# Side-chain swaps in a minibinder against a MarR family regulator

The target is a MarR family transcriptional regulator from Cystobacterineae.

Target sequence: MARSSTLSHRLGFVAAQATFVQAALLAAHGAGARVGGFRASDVRFFFLLFTNWAEHDVVRPSQDIDLTQVRRALTRLRQTGWLETVAGPPGGATSRRQRHVLTGEGLVGLSEGLTSEDRLPLEEALFRVVFAASYRDAVLARVEGRARNVPAALRRRVERALDPLRLLATARETATRVLADLEERVHSGLQLHAQAKDGLARGLTPEALVRRLEADGSYQLHRVKPLGELLLTLPEDLRAFELEQGMALRARLLFAPLAERARAEVALLTRLERDLTAKPGRSGR

Starting binder sequence: SDSENVDDFESLFAFFQMIAIQYKGNKKARKTFKKLEPKMKEIYKKIKKAPKSKKAKKVVEMQQKFFKKHGGPGINLKLLDDNINEALEILK

Co-folded model of the target and the binder:
């Protein structure tokens, strides 16, 4: 299970909100540095900003969050030692006006949550990169009214986690694994279907063929099992159609287009990694 | 002083200052933010002076809409300048 989505669920948010909730907490902390802490309304403000920002070129539904959800999350962060509530001015501390500071542990936990190897939409993965490039310094700013900065060891962990190059490399590695899986799916699927077709043509029963394919060390079991179910449950004419054309059709109309997209994503992320490692002004722009 | 409008504008102002940090490596952008920050402080002062007024509410809502739409990376500094000047005009 991805570390980012697990953290969001523990804080009371769904997996689709994970990146933006974690970024919003970090940004609120950074924005609050000059005033000694952030409020729940700052977190909601940054969440709404970041979800709109990530979707400006693509229309996507996003689930709004409310201040009750945010305050509940802040309570949970406090209970884990990731957040402290700052003492308010005399006579005035309502929950709406309470200010909070992420602890060093909170900064590390939220930042490392963004480095998870989740399979993300490309736009969300790129948002993580841009967030780190844009806001790492603000996230690490000294909070006014506190005697000490974040301990050096914890600061270094935040800096490693909010590293645009590391986040970009993680996205590229994830896209590479997706591409490899799609290519293996097509290759193994075509081979398995051809072997099943041949075995039935030679007179093997579906039961004997399933046992043979499962015993064969050449194929992963999670690829064989769906074929086995097909062989044992479909009527003969539908089974024959599936073995003759089904995987070929899926390869052509589903897996090949998805592999093309994944390949393009790998190429794009590779180029962005090179661009990001070039010194400013090197491109002449 | 205890107004929702004041609290909301404080979030907007904190974000404005955070964006300025993002651009501190760009000389032209720094000049623009240095010009605009006193205007943001003036808006804040005027909102604090009449925190529950219709003008204060209008300015806060206008600023929230602006930053939701335009506040991402690469903010258009011309639009930001125009937006801030419009807020000052409303508060006259």
């Amino acid at each position: 299970m991805a570390r980012s989505s697990t953290l969001s669920h523990r804080l009371g948010f769904v997996a689709a909100q994970a990146t933006f909730v974690q970024a919003a907490l970090l940004a609120a902390h950074g924005a609050g540095a000059r005033v000694g802490g952030f409020r729940a309304s700052d977190v909601r403000f940054f969440f709404l900003l970041f979800t709109n920002w990530a979707e400006h070129d693509v229309v996507r539904p996003s689930q709004d969050i409310d201040l009750t959800q945010v305050r509940r999350a802040l309570t949970r962060l406090r209970q884990t030692g990731w957040l402290e509530t700052v003492a308010g001015p005399p006579g005035g501390a309502t929950s709406r006006r309470q200010r909070h500071v992420l602890t060093g542990e909170g900064l590390v936990g939220l930042s490392e949550g963004l480095t998870s190897e989740d399979r993300l939409p490309l736009e969300e993965a790129l948002f993580r990169v841009v967030f780190a490039a844009s806001y790492r310094d603000a996230v690490l700013a000294r909070v006014e009214g506190r005697a000490r900065n974040v301990p050096a060891a914890l600061r270094r962990r935040v800096e490693r986690a909010l590293d645009p190059l590391r986040l970009l490399a993680t996205a590229r590695e994830t896209a590479t694994r997706v591409l490899a899986d799609l290519e293996e799916r097509v290759h193994s699927g075509l081979q398995l279907h051809a072997q099943a077709k041949d075995g039935l043509a030679r007179g093997l029963t579906p039961e004997a063929l399933v046992r043979r394919l499962e015993a064969d060390g050449s194929y992963q079991l999670h690829r064989v099992k769906p074929l086995g179910e097909l062989l044992l449950t479909l009527p003969e004419d539908l089974r024959a159609f599936e073995l003759e054309q089904g995987m070929a059709l899926r390869a052509r109309l589903l897996f090949a287009p998805l592999a093309e997209r994944a390949r393009a994503e790998v190429a794009l992320l590779t180029r962005l990694e090179r661009d990001l490692t070039a010194k400013p002004g090197r491109s002449g722009r | 002083s205890d107004s929702e409008n004041v609290d909301d504008f404080e979030s907007l102002f904190a974000f404005f200052q955070m964006i300025a940090i993002q651009y501190k490596g760009n000389k032209k952008a720094r000049k623009t933010f240095k010009k605009l920050e006193p205007k943001m402080k003036e808006i804040y002062k005027k909102i604090k002076k009449a925190p529950k007024s219709k003008k204060a509410k209008k300015v806060v809502e206008m600023q929230q809409k602006f930053f939701k739409k335009h506040g991402g990376p690469g903010i258009n500094l011309k639009l930001l300048d125009d937006n801030i000047n419009e807020a000052l005009e409303i508060l006259k």

All structures and binding outcomes here come from computational prediction, not measurement.

1. The first mutant carries A14L in the binder's first helix, where the alanine rests against target A31. The swap is predicted to improve binding over the starting design and is kept. L14 now meets target V35, while in the binder's third helix F67 and K68 gain backbone hydrogen bonds to target W53, and K68 also touches target N52. Leucine probably covers hydrophobic surface that a methyl group cannot reach.

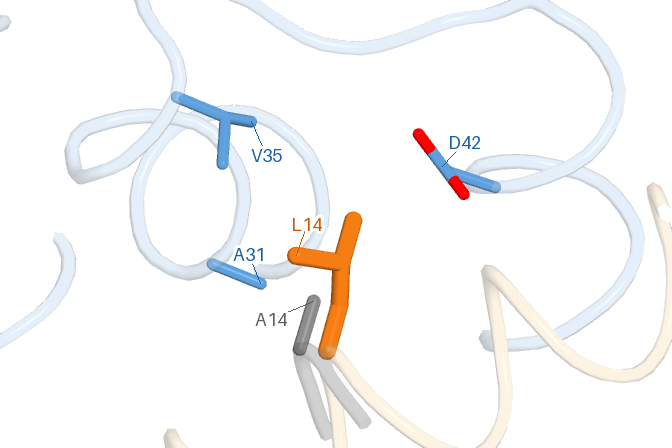
A14L beside target A31, V35 and D42, with the old side chain in gray, the new one in orange and target residues in blue. Only one of the repeated predictions is pictured each time, with dashes for its possible hydrogen bonds; the text goes by what most predictions agree on, which may be fewer bonds.

2. Next come D2A and S11M. Binder D2 only grazes target R96 and R97, whereas S11 hydrogen-bonds to target R39 and D42 and lies against F45. Together the swaps are predicted to stabilize the complex, making this the best design so far. A2 has no lasting contact, and M11 lies against target D42 and F45. The pose shifts: binder D7 loses its bonds to target R39 and R96, binder D8 and E4 form salt bridges with those arginines respectively, and binder K68 reaches target L48. Burying methionine may be what helps, but neither swap is tested alone.

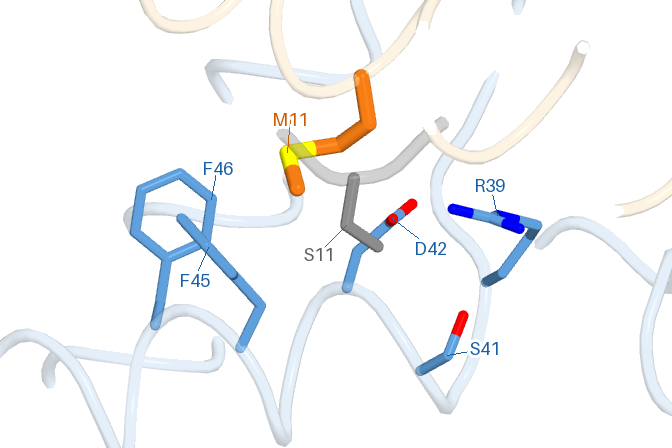
S11M with target R39, S41, D42, F45 and F46.

3. E10K reverses the charge of a first-helix glutamate that touches target V35 and forms a salt bridge with target R99. It is predicted to impair binding severely, so E10 stays. The mutant cannot be placed reliably on the target. A likely reason is that lysine removes the salt bridge and brings a positive charge to an arginine-rich surface.

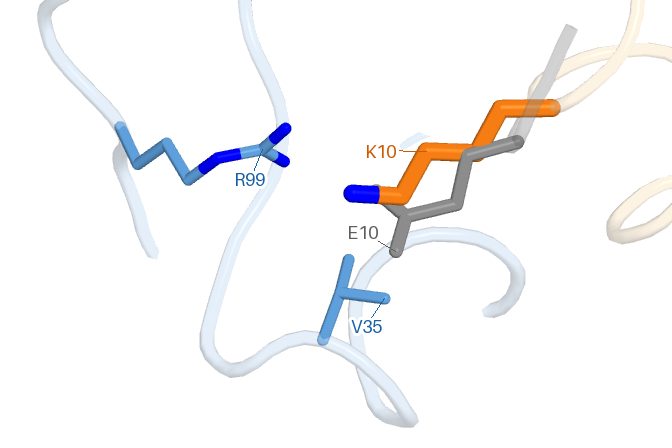
E10K with target V35 and R99.

4. Q17S shortens a first-helix side chain that hydrogen-bonds to target R34, and N26D alters a binder loop residue with no regular target contact. The pair is predicted to destabilize the complex greatly and is dropped. No dependable pose emerges from which to read new contacts. Serine may be too short to reach R34, though an effect of the new charge on the binder's loop cannot be excluded.

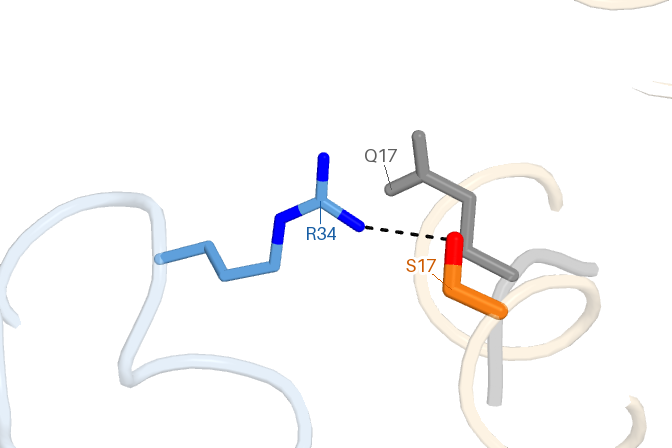
Q17S with target R34.

5. This mutant combines D8R and F15M in the first helix. Binder D8 pairs with target R39, and F15 sits in a hydrophobic patch formed by target F45, F46 and L49. Binding is predicted to be strongly impaired, and neither swap is kept. The binder's placement becomes uncertain. An arginine facing R39 would plausibly turn attraction into repulsion, but the loss of the aromatic ring could also contribute.

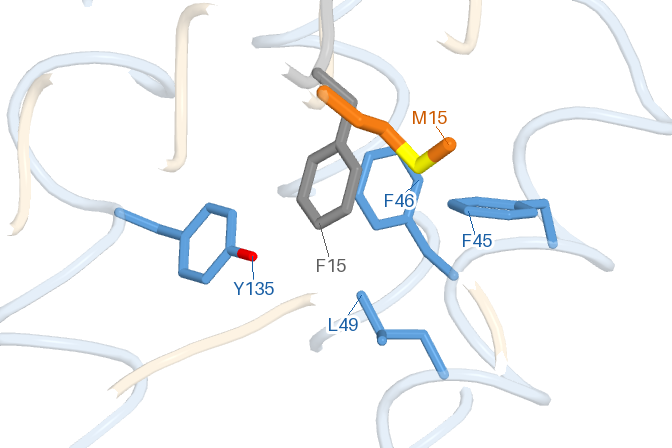
F15M, laid onto the earlier design's pose, with target F45, F46, L49 and Y135.

6. E10D trims the glutamate that contacts target V35 and R99, while G71Q adds a side chain where the third helix just brushes target L49. The prediction is a heavily destabilized complex, leaving the best design so far unchanged. There is no trustworthy pose to inspect. Aspartate keeps the charge but may fall short of R99, and glutamine may crowd L49; either could explain the result.

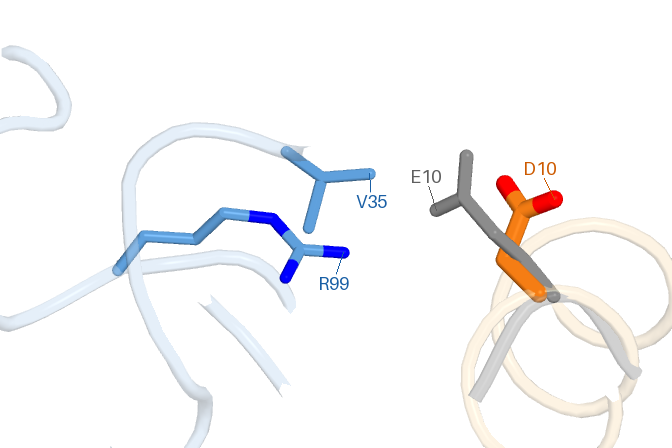
E10D, superimposed on the earlier design's pose, with target V35 and R99.

7. I21D and K68I change the first and third helices. Binder I21 has no consistent partner, while K68 leans on target F45 and L48. This combination is predicted to improve binding, and both swaps carry forward. D21 forms a salt bridge with target R34, and I68 retains the F45 and L48 contacts while making a backbone hydrogen bond to target N52. Binder M11 also reaches target A31. Isoleucine plausibly suits that nonpolar surface better than lysine, and an acid complements R34, but their shares cannot be separated here.

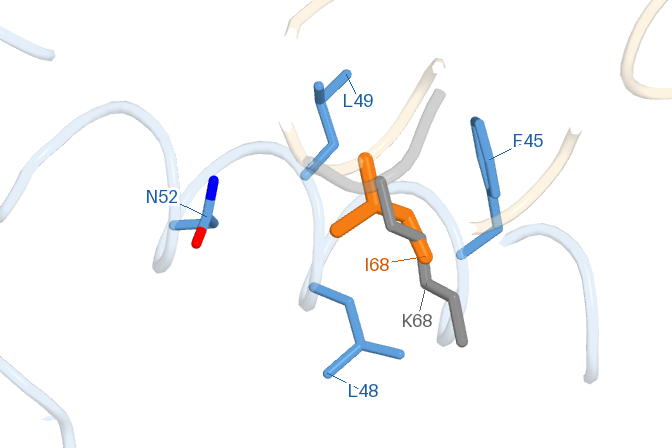
K68I with target F45, L48, L49 and N52.

8. Two aromatic side chains enter with L14Y and I68F. Binder L14 lies against target R34 and V35, and I68 contacts target F45, L48 and N52. The swaps are predicted to impair binding sharply, so the aliphatic residues remain. Y14 keeps the same partners, and F68 keeps F45 and the backbone bond to N52 but loses L48. The rings may fit poorly, although such a small change in contacts does not explain so large a drop.

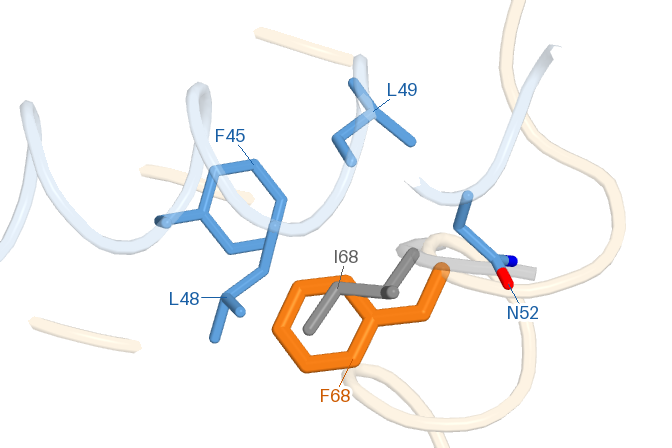
I68F with target F45, L48, L49 and N52.

9. F15V puts a smaller hydrophobe in place of the ring that meets target F45, F46 and L49. Predicted binding is essentially unchanged, and F15 is retained. Valine still touches F45 and F46 but no longer reaches L49. This suggests that the position does not require a ring, and it makes D8R the likelier cause of the result in mutant 5.

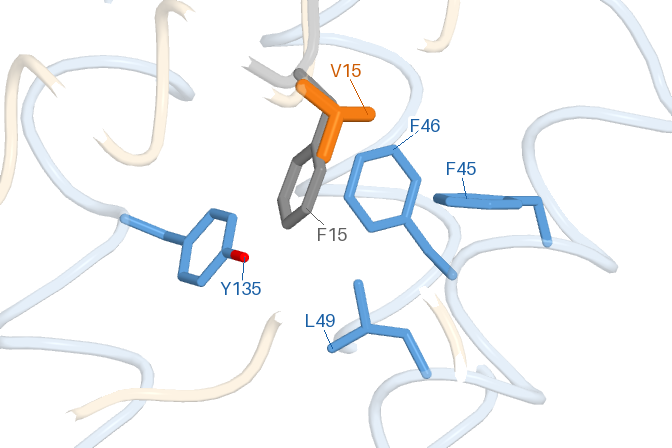
F15V with target F45, F46, L49 and Y135.

10. E10W replaces the partner of target R99, and M18Q replaces a first-helix methionine nestled among target G30, A31, F46 and Y135. The mutant is predicted to destabilize the complex and is set aside. W10 merely skims target V35, and Q18 keeps only Y135. Binder M11 also loses target A31 and D42, and binder L14 loses target V35. The missing salt bridge is a reasonable suspect, given mutant 3, with looser packing possibly adding to the cost.

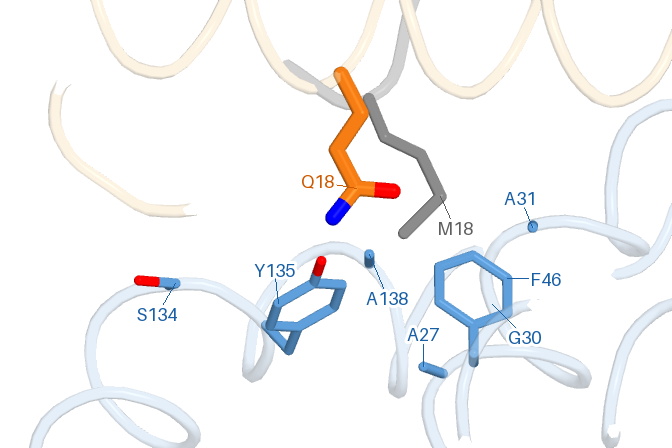
M18Q with target A27, G30, A31, F46, S134, Y135 and A138.

11. D8L removes the acid paired with target R39, while M18I introduces a branched side chain among target G30, A31, F46 and Y135. Together they are predicted to impair binding, and neither is adopted. L8 finds no stable partner, I18 touches only A31 and Y135, and binder M11 loses target A31 and F46. Binder D7 picks up a salt bridge and a backbone hydrogen bond to R39, which apparently do not offset the lost charge, the thinner packing, or both.

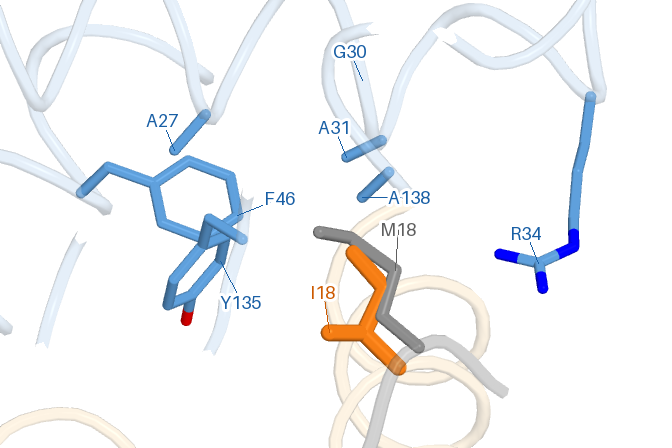
M18I with target A27, G30, A31, R34, F46, Y135 and A138.

12. Near the binder's N-terminus, S1Q changes a residue with no persistent contact, and D7E lengthens an acid that touches target R39 and pairs with target R97. The complex is predicted to be about as stable as before, so the best design so far stands. Q1 remains unengaged, while E7 forms salt bridges with both arginines. The added bridge may be worth little because binder D8 already pairs with R39.

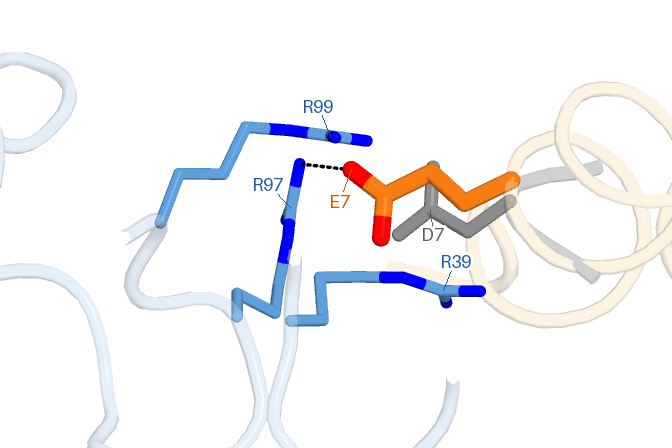
D7E with target R39, R97 and R99.

13. D21E adds a methylene to the aspartate that bridges to target R34. It makes no real difference to predicted binding, and D21 stays. E21 has no sustained target contact, so this salt bridge appears dispensable, perhaps because water competes well for both charges.

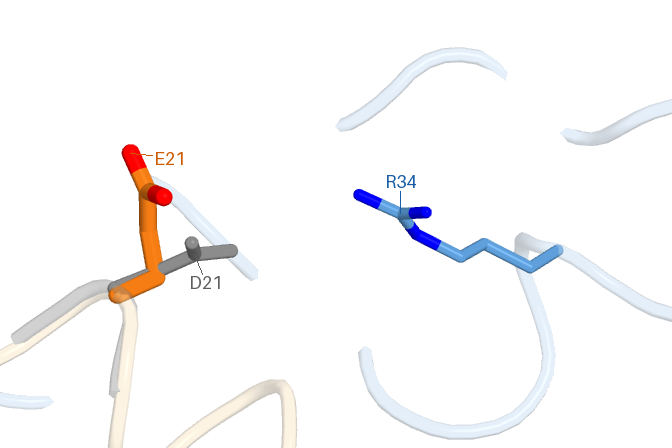
D21E with target R34.

14. M18V shrinks the residue contacting target G30, A31, F46 and Y135, and G71W places a bulky ring where glycine lightly touches target L49. A large destabilization of the complex is predicted, and both swaps are discarded. V18 keeps A31 and Y135, and W71 presses against L49. Elsewhere, binder M11, F67 and P73 lose target F46, F45 and V130 respectively. Tryptophan may wedge the surfaces apart, while valine may underfill its site and is less favorable in a helix.

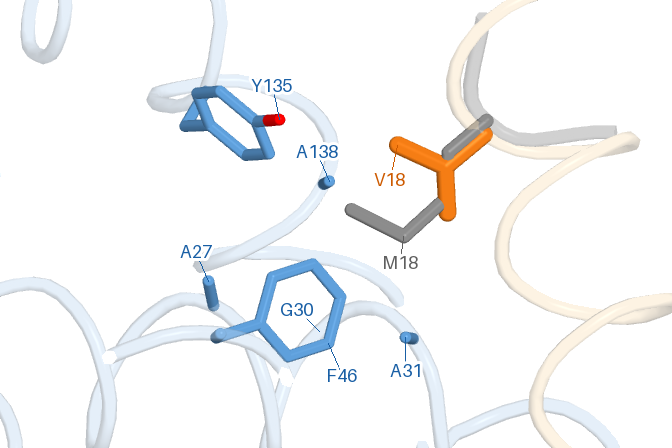
M18V with target A27, G30, A31, F46, Y135 and A138.

15. M18H changes the same methionine on its own, in the site lined by target G30, A31, F46 and Y135. Predicted binding holds about level, and M18 is kept. Histidine contacts only Y135. Binder E10 gains target V35, while binder M11 and P73 lose target A31 and V130 respectively. The contacts do not explain this tolerance, but it cautions against blaming mutants 10, 11 and 14 simply on reduced packing at position 18.

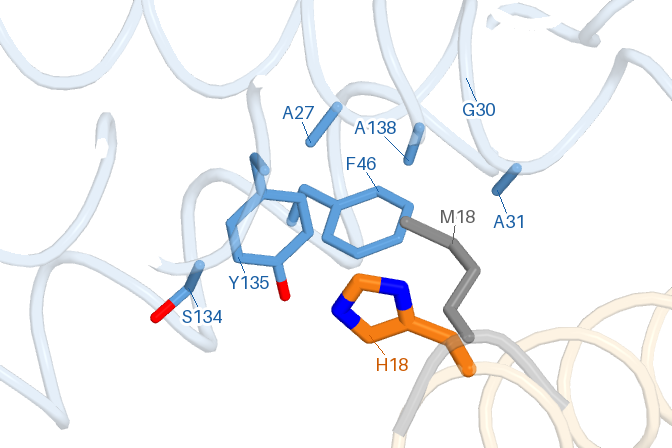
M18H with target A27, G30, A31, F46, S134, Y135 and A138.

16. M18L puts leucine into that site beside target A31 and Y135, and D21N neutralizes the partner of target R34. The pair is predicted to leave the complex's stability much the same and is not carried forward. L18 rests against target A31, Y135 and A138, while N21 makes no regular contact. Leucine seems an adequate substitute, and the bridge at position 21 again looks optional, which points indirectly to K68I as the more useful swap in mutant 7.

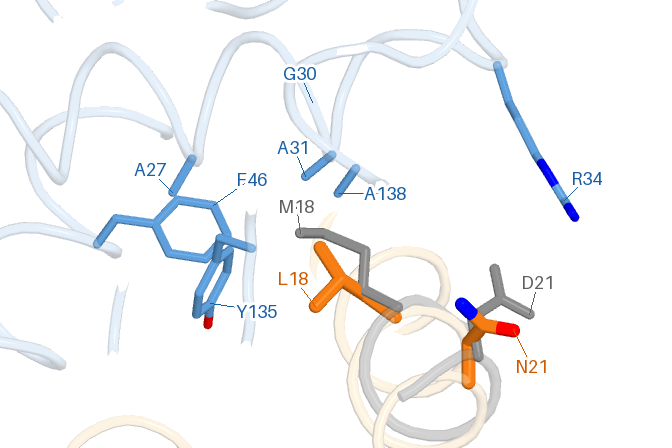
M18L and D21N with target A27, G30, A31, R34, F46, Y135 and A138.

17. D8Y exchanges the aspartate paired with target R39 for a neutral aromatic residue. The swap is predicted to impair binding, so D8 remains. Y8 does not engage the target, and binder D7 and E10 form salt bridges with R39 instead, D7 adding a backbone hydrogen bond. Meanwhile binder E4 loses target R96, and binder M11 loses target A31 and F46. D8 probably helps seat the first helix, consistent with mutants 5 and 11.

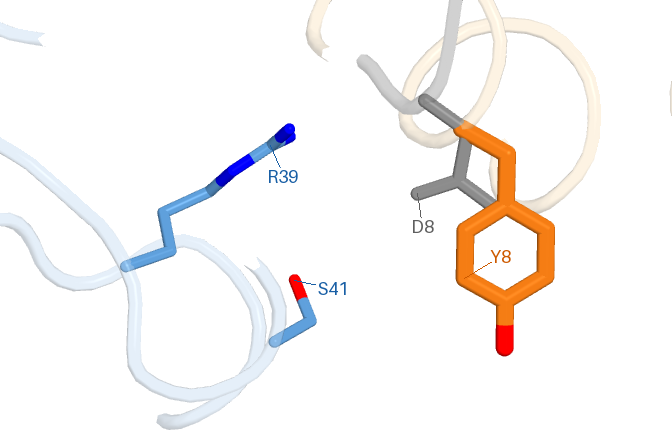
D8Y with target R39 and S41.

The best design overall is mutant 7, which carries D2A, S11M, A14L, I21D and K68I. It is predicted to bind far better than the starting design, and its interface is modelled with confidence.

Final binder sequence: SASENVDDFEMLFLFFQMIADQYKGNKKARKTFKKLEPKMKEIYKKIKKAPKSKKAKKVVEMQQKFFIKHGGPGINLKLLDDNINEALEILK

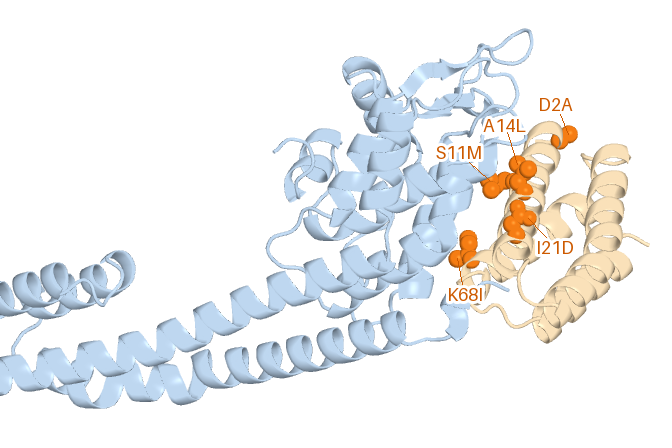
The whole final complex, with the target in pale blue, the binder in pale orange and side chains that differ from the start as orange spheres.

Against this target, the predictions favor a first helix that combines acidic side chains with a hydrophobic face. Binder E4, D7, D8 and E10 pair with target R96, R97, R39 and R99 respectively. The evidence is strongest for keeping D8 and E10, while position 7 accepts either acid. Farther along, binder Q17 hydrogen-bonds to target R34 and is probably worth keeping, whereas the salt bridge from position 21 appears optional.

For the hydrophobic face, the favored design has methionine at 11 against target A31, D42 and F46, leucine at 12 against target F45, and leucine at 14 against target R34 and V35. Binder position 15 accepts phenylalanine or valine, and position 18 accepts methionine, leucine or histidine. Binder F67, I68 and P73 extend the interface over target F45, L48, W53 and V130.

The predictions argue against a positive charge at binder position 10 and against losing the acid at 8. They also disfavor designs with aromatic rings at 14 and 68, large side chains at 71, or isoleucine, valine or glutamine at 18, although these warnings rest only on paired swaps.